# Fitting a minibinder to membrane steroid-binding protein 2

The binder covers a largely helical surface on the cytochrome b5 heme-binding domain of membrane steroid-binding protein 2 from Arabidopsis thaliana, where aromatic and other nonpolar side chains lie beside acidic residues and lysines. This 65-residue minibinder meets it with helices 1 and 3. All structures and binding effects here are computed predictions, not measurements.

Target sequence: EITEEELKLYDGSDSKKPLLMAIKGQIYDVSQSRMFYGPGGPYALFAGKDASRALAKMSFEDQDLTGDISGLGAFELEALQDWEYKFMSKYVKVGTIQ

Starting binder: RELTREEREEAFRKAFAFIMRFDRARGSGESDEEIRRKLMEKLRREVEDPDLFDEIAALFYHFTQ

Predicted starting complex, target first:
Amino acid sequence: EITEEELKLYDGSDSKKPLLMAIKGQIYDVSQSRMFYGPGGPYALFAGKDASRALAKMSFEDQDLTGDISGLGAFELEALQDWEYKFMSKYVKVGTIQ
Amino acid sequence: RELTREEREEAFRKAFAFIMRFDRARGSGESDEEIRRKLMEKLRREVEDPDLFDEIAALFYHFTQ
């Protein structure tokens, strides 16, 4: 269990730490996909972040890298649920956001 | 070449749609490989830019393995 600020330490900048990413308050270890989420990768923006809002909106704006999903419509929340299922099937949960 | 942020967003949205089609088709009796092949044939007809196509395909394969 860690804060969103602590999660930022796991963005791949320290090669001795795993790559972590949060979705709906659950933390996933995405280290197996370092080509995608590691430094210089096309989706490195998600590393060390709660990506809930970004995944729901499929938006890469910095303000959407947050766990705040308030105000989102049904389609956006359904998309987030679908992404959550894909991450749950591919990656290991390793913690939760405080 | 490297895609812009907007192109990566476009790729993400398109890949999402194809990933969902894959998941829905898995109950049909076709093998995963047959479903992937058919969907990639469709993607190739819809996306002409080879760099955008490659990004969408990479995402699709990543999440349908």

Each variant is made from, and compared with, the parent sequence, meaning the best design so far. Substitutions are always in the binder, and residues with three-letter names belong to the target unless marked otherwise.

## The two contact helices

Variant 1 changes glutamate 9 to histidine, phenylalanine 12 to tyrosine, isoleucine 19 to glutamine and methionine 20 to tyrosine. The glutamate touches Phe60, the phenylalanine sits among Tyr43, Phe46, Leu55, Met58, Phe60 and Trp83, and the other two reach Lys86. What happens?

Result: Predicted affinity falls sharply, and no reliable pose emerges. Added polarity on a nonpolar face may be responsible.

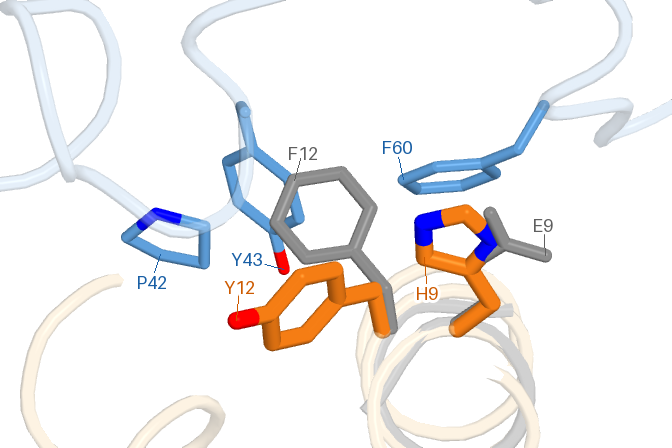
Phenylalanine 12 to tyrosine and glutamate 9 to histidine near Tyr43 and Phe60, with the old binder overlaid on the new pose (old side chains gray, new orange, target blue). In every panel, a dashed line is a polar contact in that particular model; the text goes by what most predictions agree on, which may be fewer bonds.

Variant 2 changes phenylalanine 16 to tyrosine, glutamate 55 to alanine and histidine 62 to threonine. The phenylalanine contacts Met58, Ala79, Asp82 and Trp83, while the glutamate hydrogen-bonds to Tyr43 and the histidine to Ser33 and Tyr91. How does the complex respond?

Result: Predicted affinity rises, and this becomes the parent sequence. The tyrosine keeps the ring contacts and adds a hydrogen bond to Asp82, which may outweigh the side-chain bonds lost on helix 3. The alanine leaves the interface, and the threonine stays against Phe36.

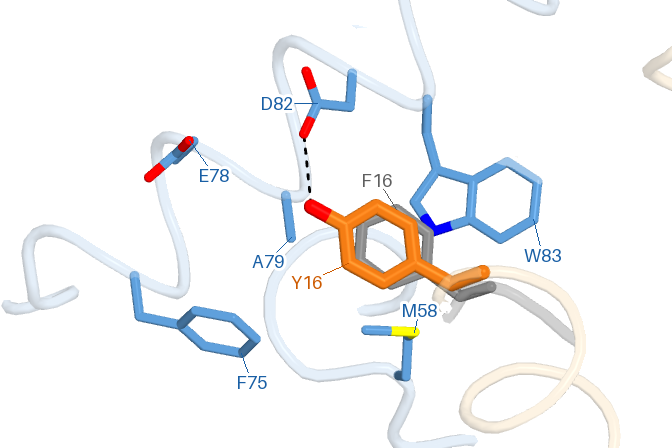
Phenylalanine 16 to tyrosine beside Met58, Ala79, Asp82 and Trp83.

Variant 3 changes phenylalanine 18 to tyrosine, methionine 20 to arginine and lysine 42 to glutamate. Only the methionine touches the target, at Asp82. What is the effect?

Result: Predicted affinity holds level, so the parent sequence stays. The arginine pairs with Glu78, but an exposed salt bridge may barely repay the cost of shedding water.

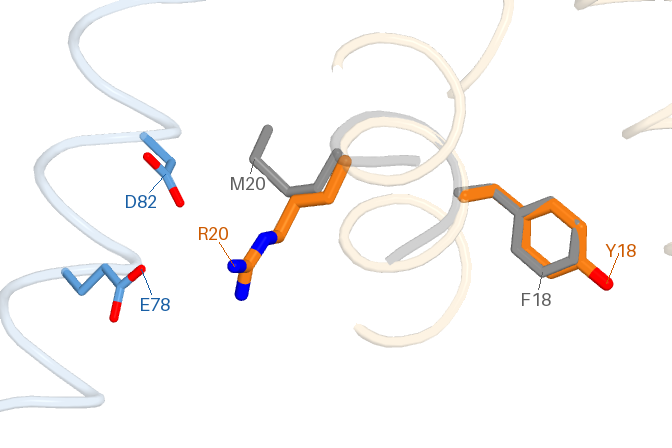
Methionine 20 to arginine and phenylalanine 18 to tyrosine, with Glu78 and Asp82.

Variant 4 changes tyrosine 16 to phenylalanine, aspartate 23 to asparagine, alanine 58 to serine and threonine 62 to phenylalanine. The tyrosine bonds to Asp82, the aspartate pairs with Lys86, and the others rest on Phe36. What follows?

Result: A large predicted loss, with no dependable pose. Removing both the hydroxyl for Asp82 and the charge for Lys86 is one plausible cause.

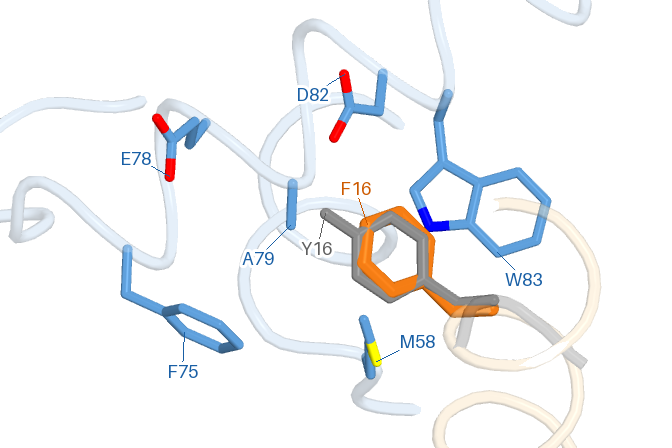
Tyrosine 16 to phenylalanine, with Met58, Asp82 and Trp83.

## Around Phe60 and the nonpolar pocket

Variant 5 changes arginine 5 to leucine, arginine 8 to valine and aspartate 23 to tryptophan. The originals bond to Glu61, the Pro42 backbone and Lys86, respectively. How do nonpolar replacements fare?

Result: They are predicted to destabilize the complex greatly. The valine still meets Tyr43 and Phe60, but the leucine only grazes the target and the tryptophan finds no lasting partner. Polar bonds seem to be surrendered for little packing.

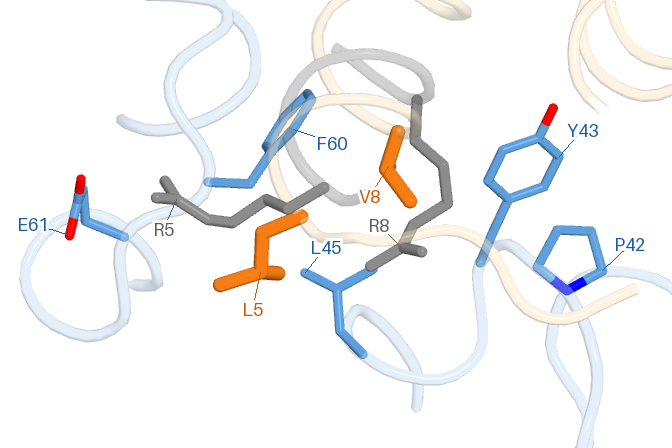
Arginine 8 to valine and arginine 5 to leucine near Pro42, Phe60 and Glu61.

Variant 6 changes phenylalanine 12 to leucine, arginine 13 to leucine, aspartate 23 to tyrosine and leucine 59 to methionine. In order, the originals fill the pocket between Tyr43 and Trp83, bond to the Met58 backbone, pair with Lys86, and touch Phe36 and Tyr43. What is the outcome?

Result: Predicted affinity falls steeply, and the binder cannot be placed with confidence. Leucine may underfill the pocket, though the other substitutions could matter as much.

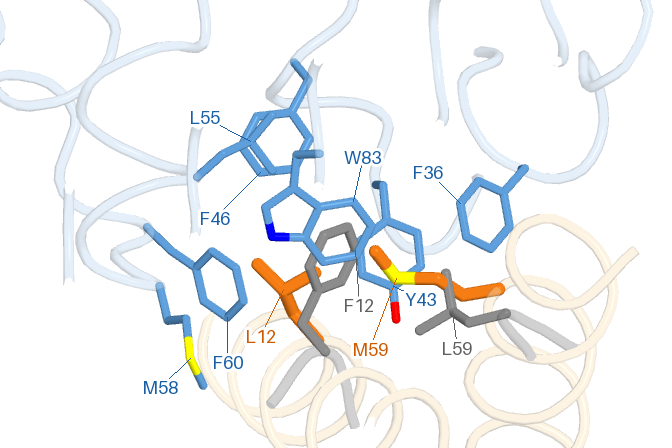
Phenylalanine 12 to leucine and leucine 59 to methionine, with Phe36, Tyr43, Phe60 and Trp83.

Variant 7 changes phenylalanine 12 to tryptophan in the pocket, tyrosine 16 to phenylalanine at Asp82, isoleucine 19 to valine at Trp83 and Lys86, and arginine 21 to glutamate outside the interface. What would you expect?

Result: The predicted loss is large. The tryptophan keeps the pocket contacts and adds Phe87, but the Asp82 hydrogen bond goes, the valine misses Trp83, and binder Phe63 loses its backbone bond to Lys86. The bigger ring may displace its neighbors.

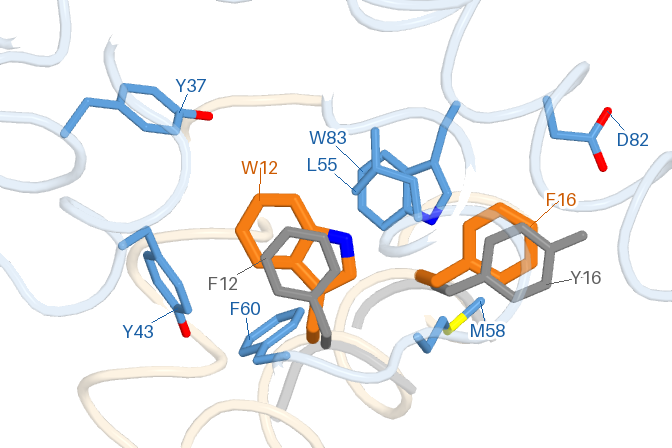
Phenylalanine 12 to tryptophan and tyrosine 16 to phenylalanine, with Tyr43, Phe60, Asp82 and Trp83.

Variant 8 changes arginine 8 to glutamine, methionine 20 to aspartate and threonine 62 to tyrosine. The arginine touches Pro42, Tyr43 and Phe60, the methionine Asp82, and the threonine Phe36 and Lys90. How does it compare?

Result: Predicted affinity falls far below the parent's. The new tyrosine bonds to Gln32 and the glutamine retains the Pro42 backbone bond, but the aspartate makes no stable contact and binder Tyr16 slips off Met58 and Ala79. Repulsion from Glu78 and Asp82 may push this part of helix 1 away.

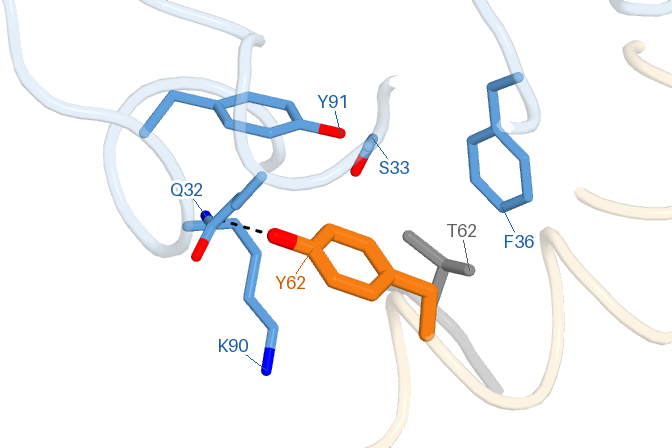
Threonine 62 to tyrosine beside Gln32, Phe36, Lys90 and Tyr91.

Variant 9 changes arginine 5 to isoleucine and arginine 8 to histidine, both on Phe60, along with phenylalanine 12 to isoleucine in the pocket and tyrosine 16 to phenylalanine at Asp82. What happens to the complex?

Result: The set is predicted to destabilize it. Of the pocket residues, position 12 now reaches only Trp83, and the bonds to Glu61, Pro42 and Asp82 disappear. Poorer filling and lost polar bonds probably both contribute.

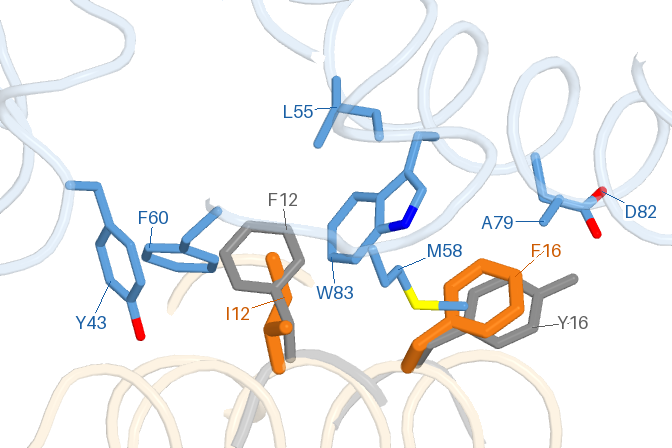
Tyrosine 16 to phenylalanine and phenylalanine 12 to isoleucine, with Met58, Asp82 and Trp83.

Variant 10 changes arginine 5 to asparagine, glutamate 9 to tyrosine, phenylalanine 12 to tryptophan and tyrosine 16 to asparagine. The first three originals all touch Phe60, and the last spans Met58, Ala79, Asp82 and Trp83. What does rearranging the rings do?

Result: It brings a large predicted loss and leaves the pose uncertain. Asparagine is probably too small to replace the ring at 16, although its effect is not isolated.

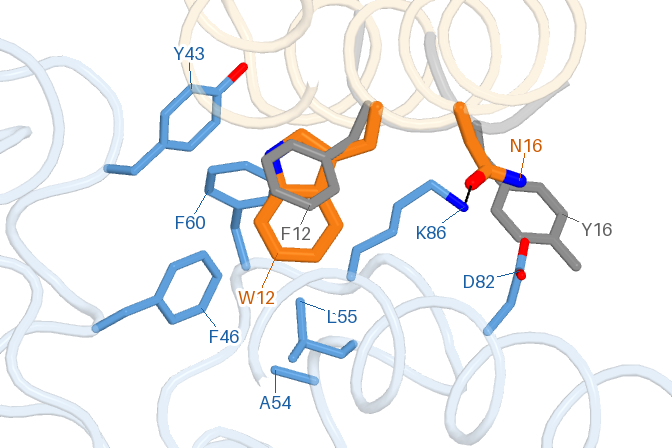
Phenylalanine 12 to tryptophan and tyrosine 16 to asparagine, with Tyr43, Phe46, Phe60 and Asp82.

Variant 11 changes glutamate 9 to arginine at Phe60, phenylalanine 12 to histidine in the pocket, tyrosine 16 to phenylalanine at Asp82, and phenylalanine 63 to arginine among Trp83, Lys86, Phe87, Lys90 and Tyr91. How does this set fare?

Result: Predicted affinity falls heavily, with no trustworthy pose. Polar side chains at 12 and 63 likely suit their aromatic surroundings poorly.

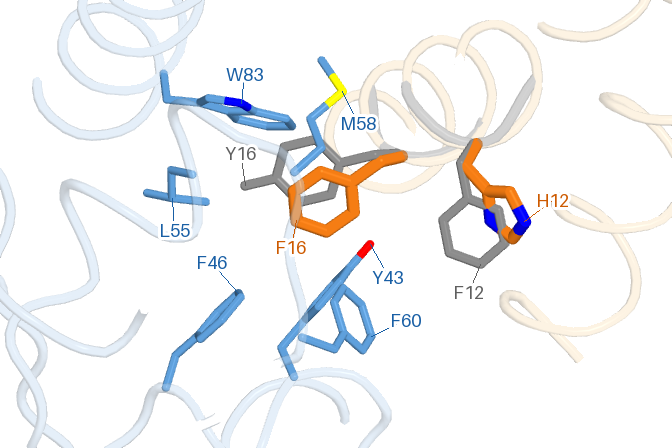
Tyrosine 16 to phenylalanine and phenylalanine 12 to histidine near Tyr43, Phe60 and Trp83, with the old binder overlaid on the new pose.

Variant 12 changes arginine 8 to alanine, glutamate 9 to glutamine, alanine 17 to arginine and arginine 21 to alanine. The first two originals bond to the backbones of Pro42 and Phe60, respectively, and the others lie off the interface. What is the effect?

Result: A slight predicted gain makes this the parent sequence. Position 8 loses its hydrogen bond but still touches Pro42 and Phe60, and binder Arg5 switches from Glu61 to Asp62. The glutamine keeps the Phe60 bond, and its neutrality may ease repulsion near Glu61.

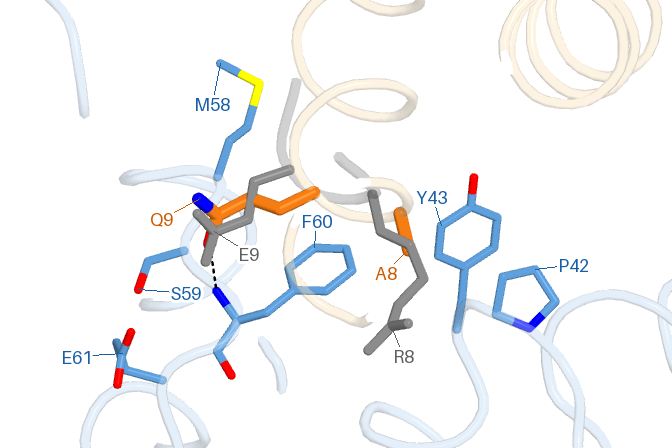
Glutamate 9 to glutamine and arginine 8 to alanine beside Pro42, Phe60 and Glu61.

Variant 13 changes glutamate 2 to proline, phenylalanine 12 to methionine, glutamate 33 to aspartate and lysine 42 to glutamate. Position 2 brushes Gly40, position 12 fills the pocket, and the others sit on helix 2, away from the target. What follows?

Result: Predicted affinity falls. Methionine reaches the same pocket residues, so the contacts offer no clear explanation. A flexible chain may fit less snugly than a ring, or the proline, which loses Gly40, may contribute.

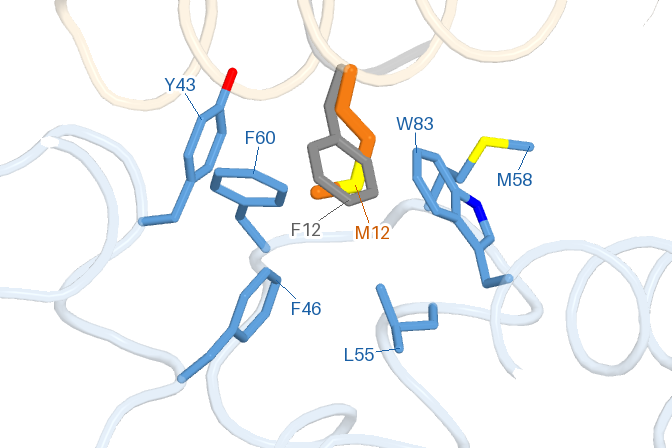
Phenylalanine 12 to methionine among Tyr43, Phe46, Leu55, Met58, Phe60 and Trp83.

## The rim, the scaffold and helix 3

Variant 14 changes methionine 20 to arginine, serine 28 to alanine and alanine 55 to asparagine. The methionine lies against Asp82, while the others have no regular target partner. How does the complex respond?

Result: The substitutions are predicted to stabilize it slightly and are carried forward. The arginine pairs with Glu78, and the asparagine hydrogen-bonds to Tyr43. Since the same arginine came with no net change in variant 3, the asparagine may be the more useful addition.

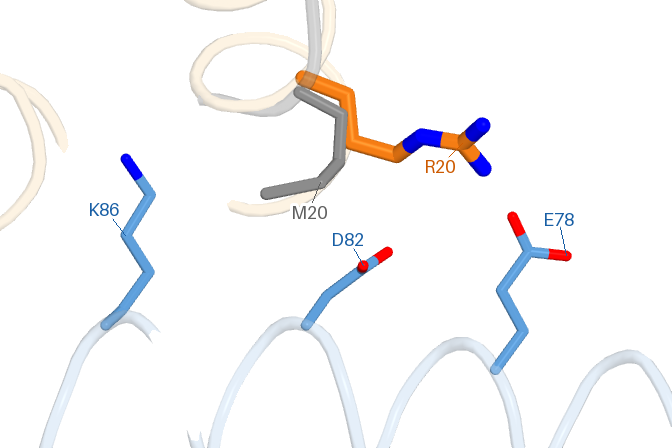
Methionine 20 to arginine near Glu78, Asp82 and Lys86.

Variant 15 changes lysine 14 to leucine in helix 1, serine 31 to proline in a loop, lysine 42 to glutamate in helix 2 and leucine 52 to valine in helix 3. None of the originals consistently touches the target. What would you expect?

Result: Predicted affinity rises slightly, and all four enter the parent sequence. The new residues also stay off the target, so contacts do not explain the gain.

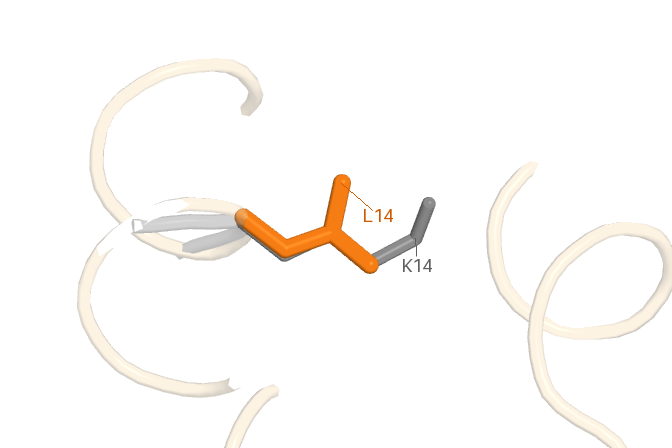
Lysine 14 to leucine, with no target residue close enough to draw.

Variant 16 changes aspartate 23 to tyrosine, leucine 59 to tryptophan, threonine 62 to tyrosine and phenylalanine 63 to tyrosine. The aspartate pairs with Lys86, the leucine and threonine cover Phe36, and the phenylalanine lies by Trp83, Phe87 and Tyr91. What do larger side chains do here?

Result: They are predicted to destabilize the complex severely. The tryptophan bonds to Tyr43, but the Lys86 salt bridge goes, position 62 leaves Phe36, position 63 leaves Tyr91, and binder Phe12 loses Tyr43. The added bulk may shift how both helices sit.

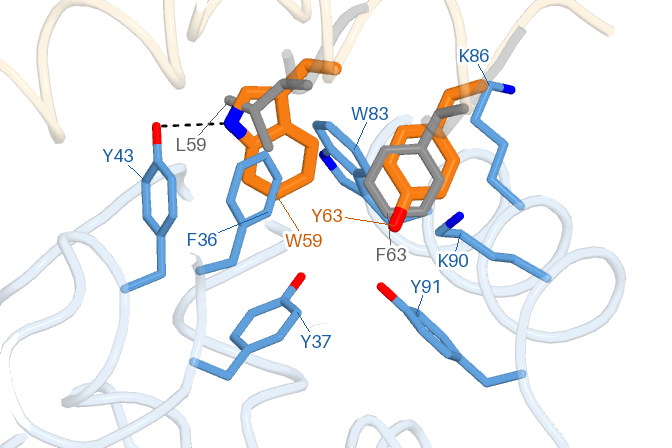
Phenylalanine 63 to tyrosine and leucine 59 to tryptophan, with Phe36, Tyr43, Trp83 and Tyr91.

Variant 17 changes glutamate 2 to proline, glutamate 6 to alanine and isoleucine 56 to alanine. Only the first reaches the target, lightly, at Gly40. How does it compare?

Result: A predicted loss. None of the new residues contacts the target, so the cause is unclear. Alanine at 56 might weaken the packing of helix 3 within the binder, and the proline also accompanies the loss in variant 13.

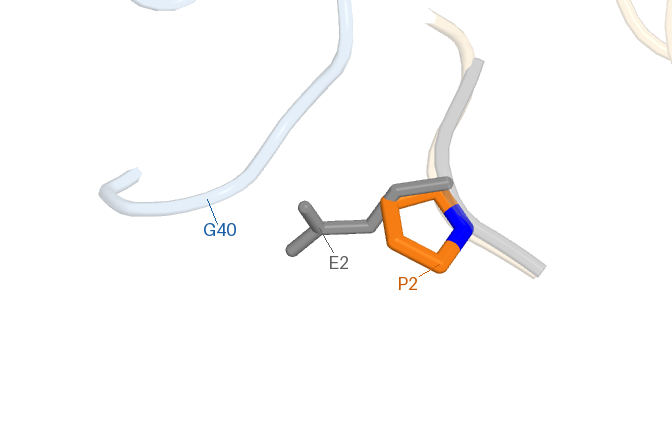
Glutamate 2 to proline near Gly40.

Variant 18 changes glutamate 2 to asparagine, glutamine 9 to leucine, asparagine 55 to valine and phenylalanine 63 to tryptophan. In order, the originals skim Gly40, bond to the Phe60 backbone, bond to Tyr43, and nestle by Trp83, Phe87 and Tyr91. What happens?

Result: Predicted affinity falls sharply. Positions 2 and 63 keep their partners, but leucine and valine cannot make the old side-chain hydrogen bonds, and binder Arg20 loses Glu78. Those missing polar links, perhaps with crowding by tryptophan, may explain the fall.

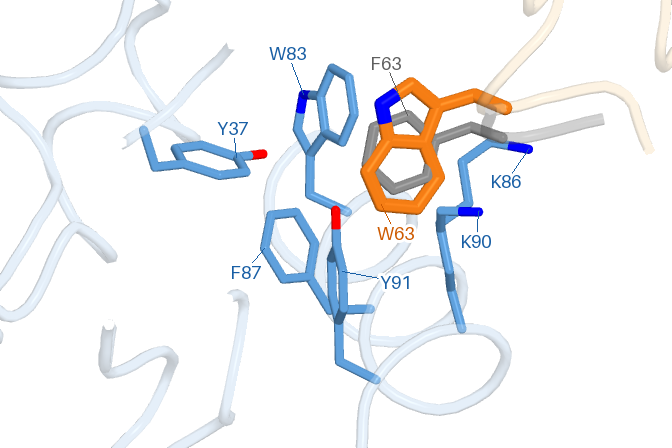
Phenylalanine 63 to tryptophan among Trp83, Lys86, Phe87, Lys90 and Tyr91.

## The whole interface

Variant 15 is the best design, with a confidently modelled interface and a large predicted gain over the start. It accumulates the substitutions of variants 2, 12, 14 and 15, with position 55 ending as asparagine.

Final binder: RELTREEAQEAFRLAYRFIRAFDRARGAGEPDEEIRRKLMEELRREVEDPDVFDNIAALFYTFTQ

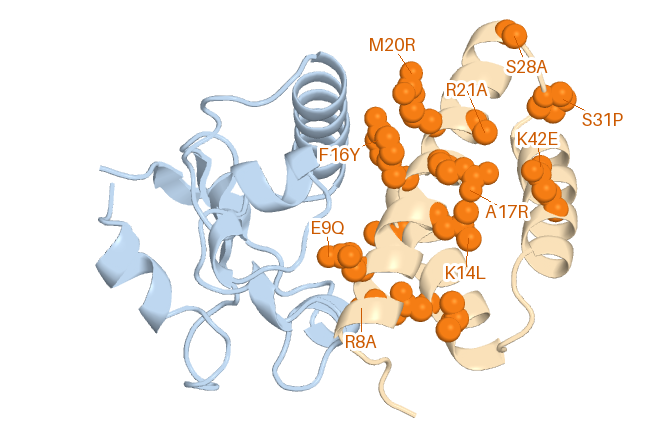
The final complex, with the target pale blue, the binder pale orange and side chains that differ from the start as orange spheres.

The predictions favor an aromatic center: binder Phe12 in the nonpolar pocket, binder Tyr16 against Trp83 with its hydroxyl at Asp82, and binder Phe63 beside Phe87 and Tyr91. Modest side chains, the binder's Ile19, Ala58, Leu59 and Thr62, complete the packing.

At the rim, they favor matched polar groups: arginine at binder position 5 for Asp62, glutamine at 9 and arginine at 13 for the target backbone, aspartate at 23 for Lys86, and asparagine at 55 for Tyr43. Position 8 can be small, and position 20 accepts an arginine facing Glu78.

They disfavor replacing phenylalanine at 12 or 63, removing the hydroxyl at 16, placing an acid at 20, adding large rings at 59 or 62, and trading rim bonds for nonpolar bulk. Because every variant combines substitutions, each of these preferences remains an inference.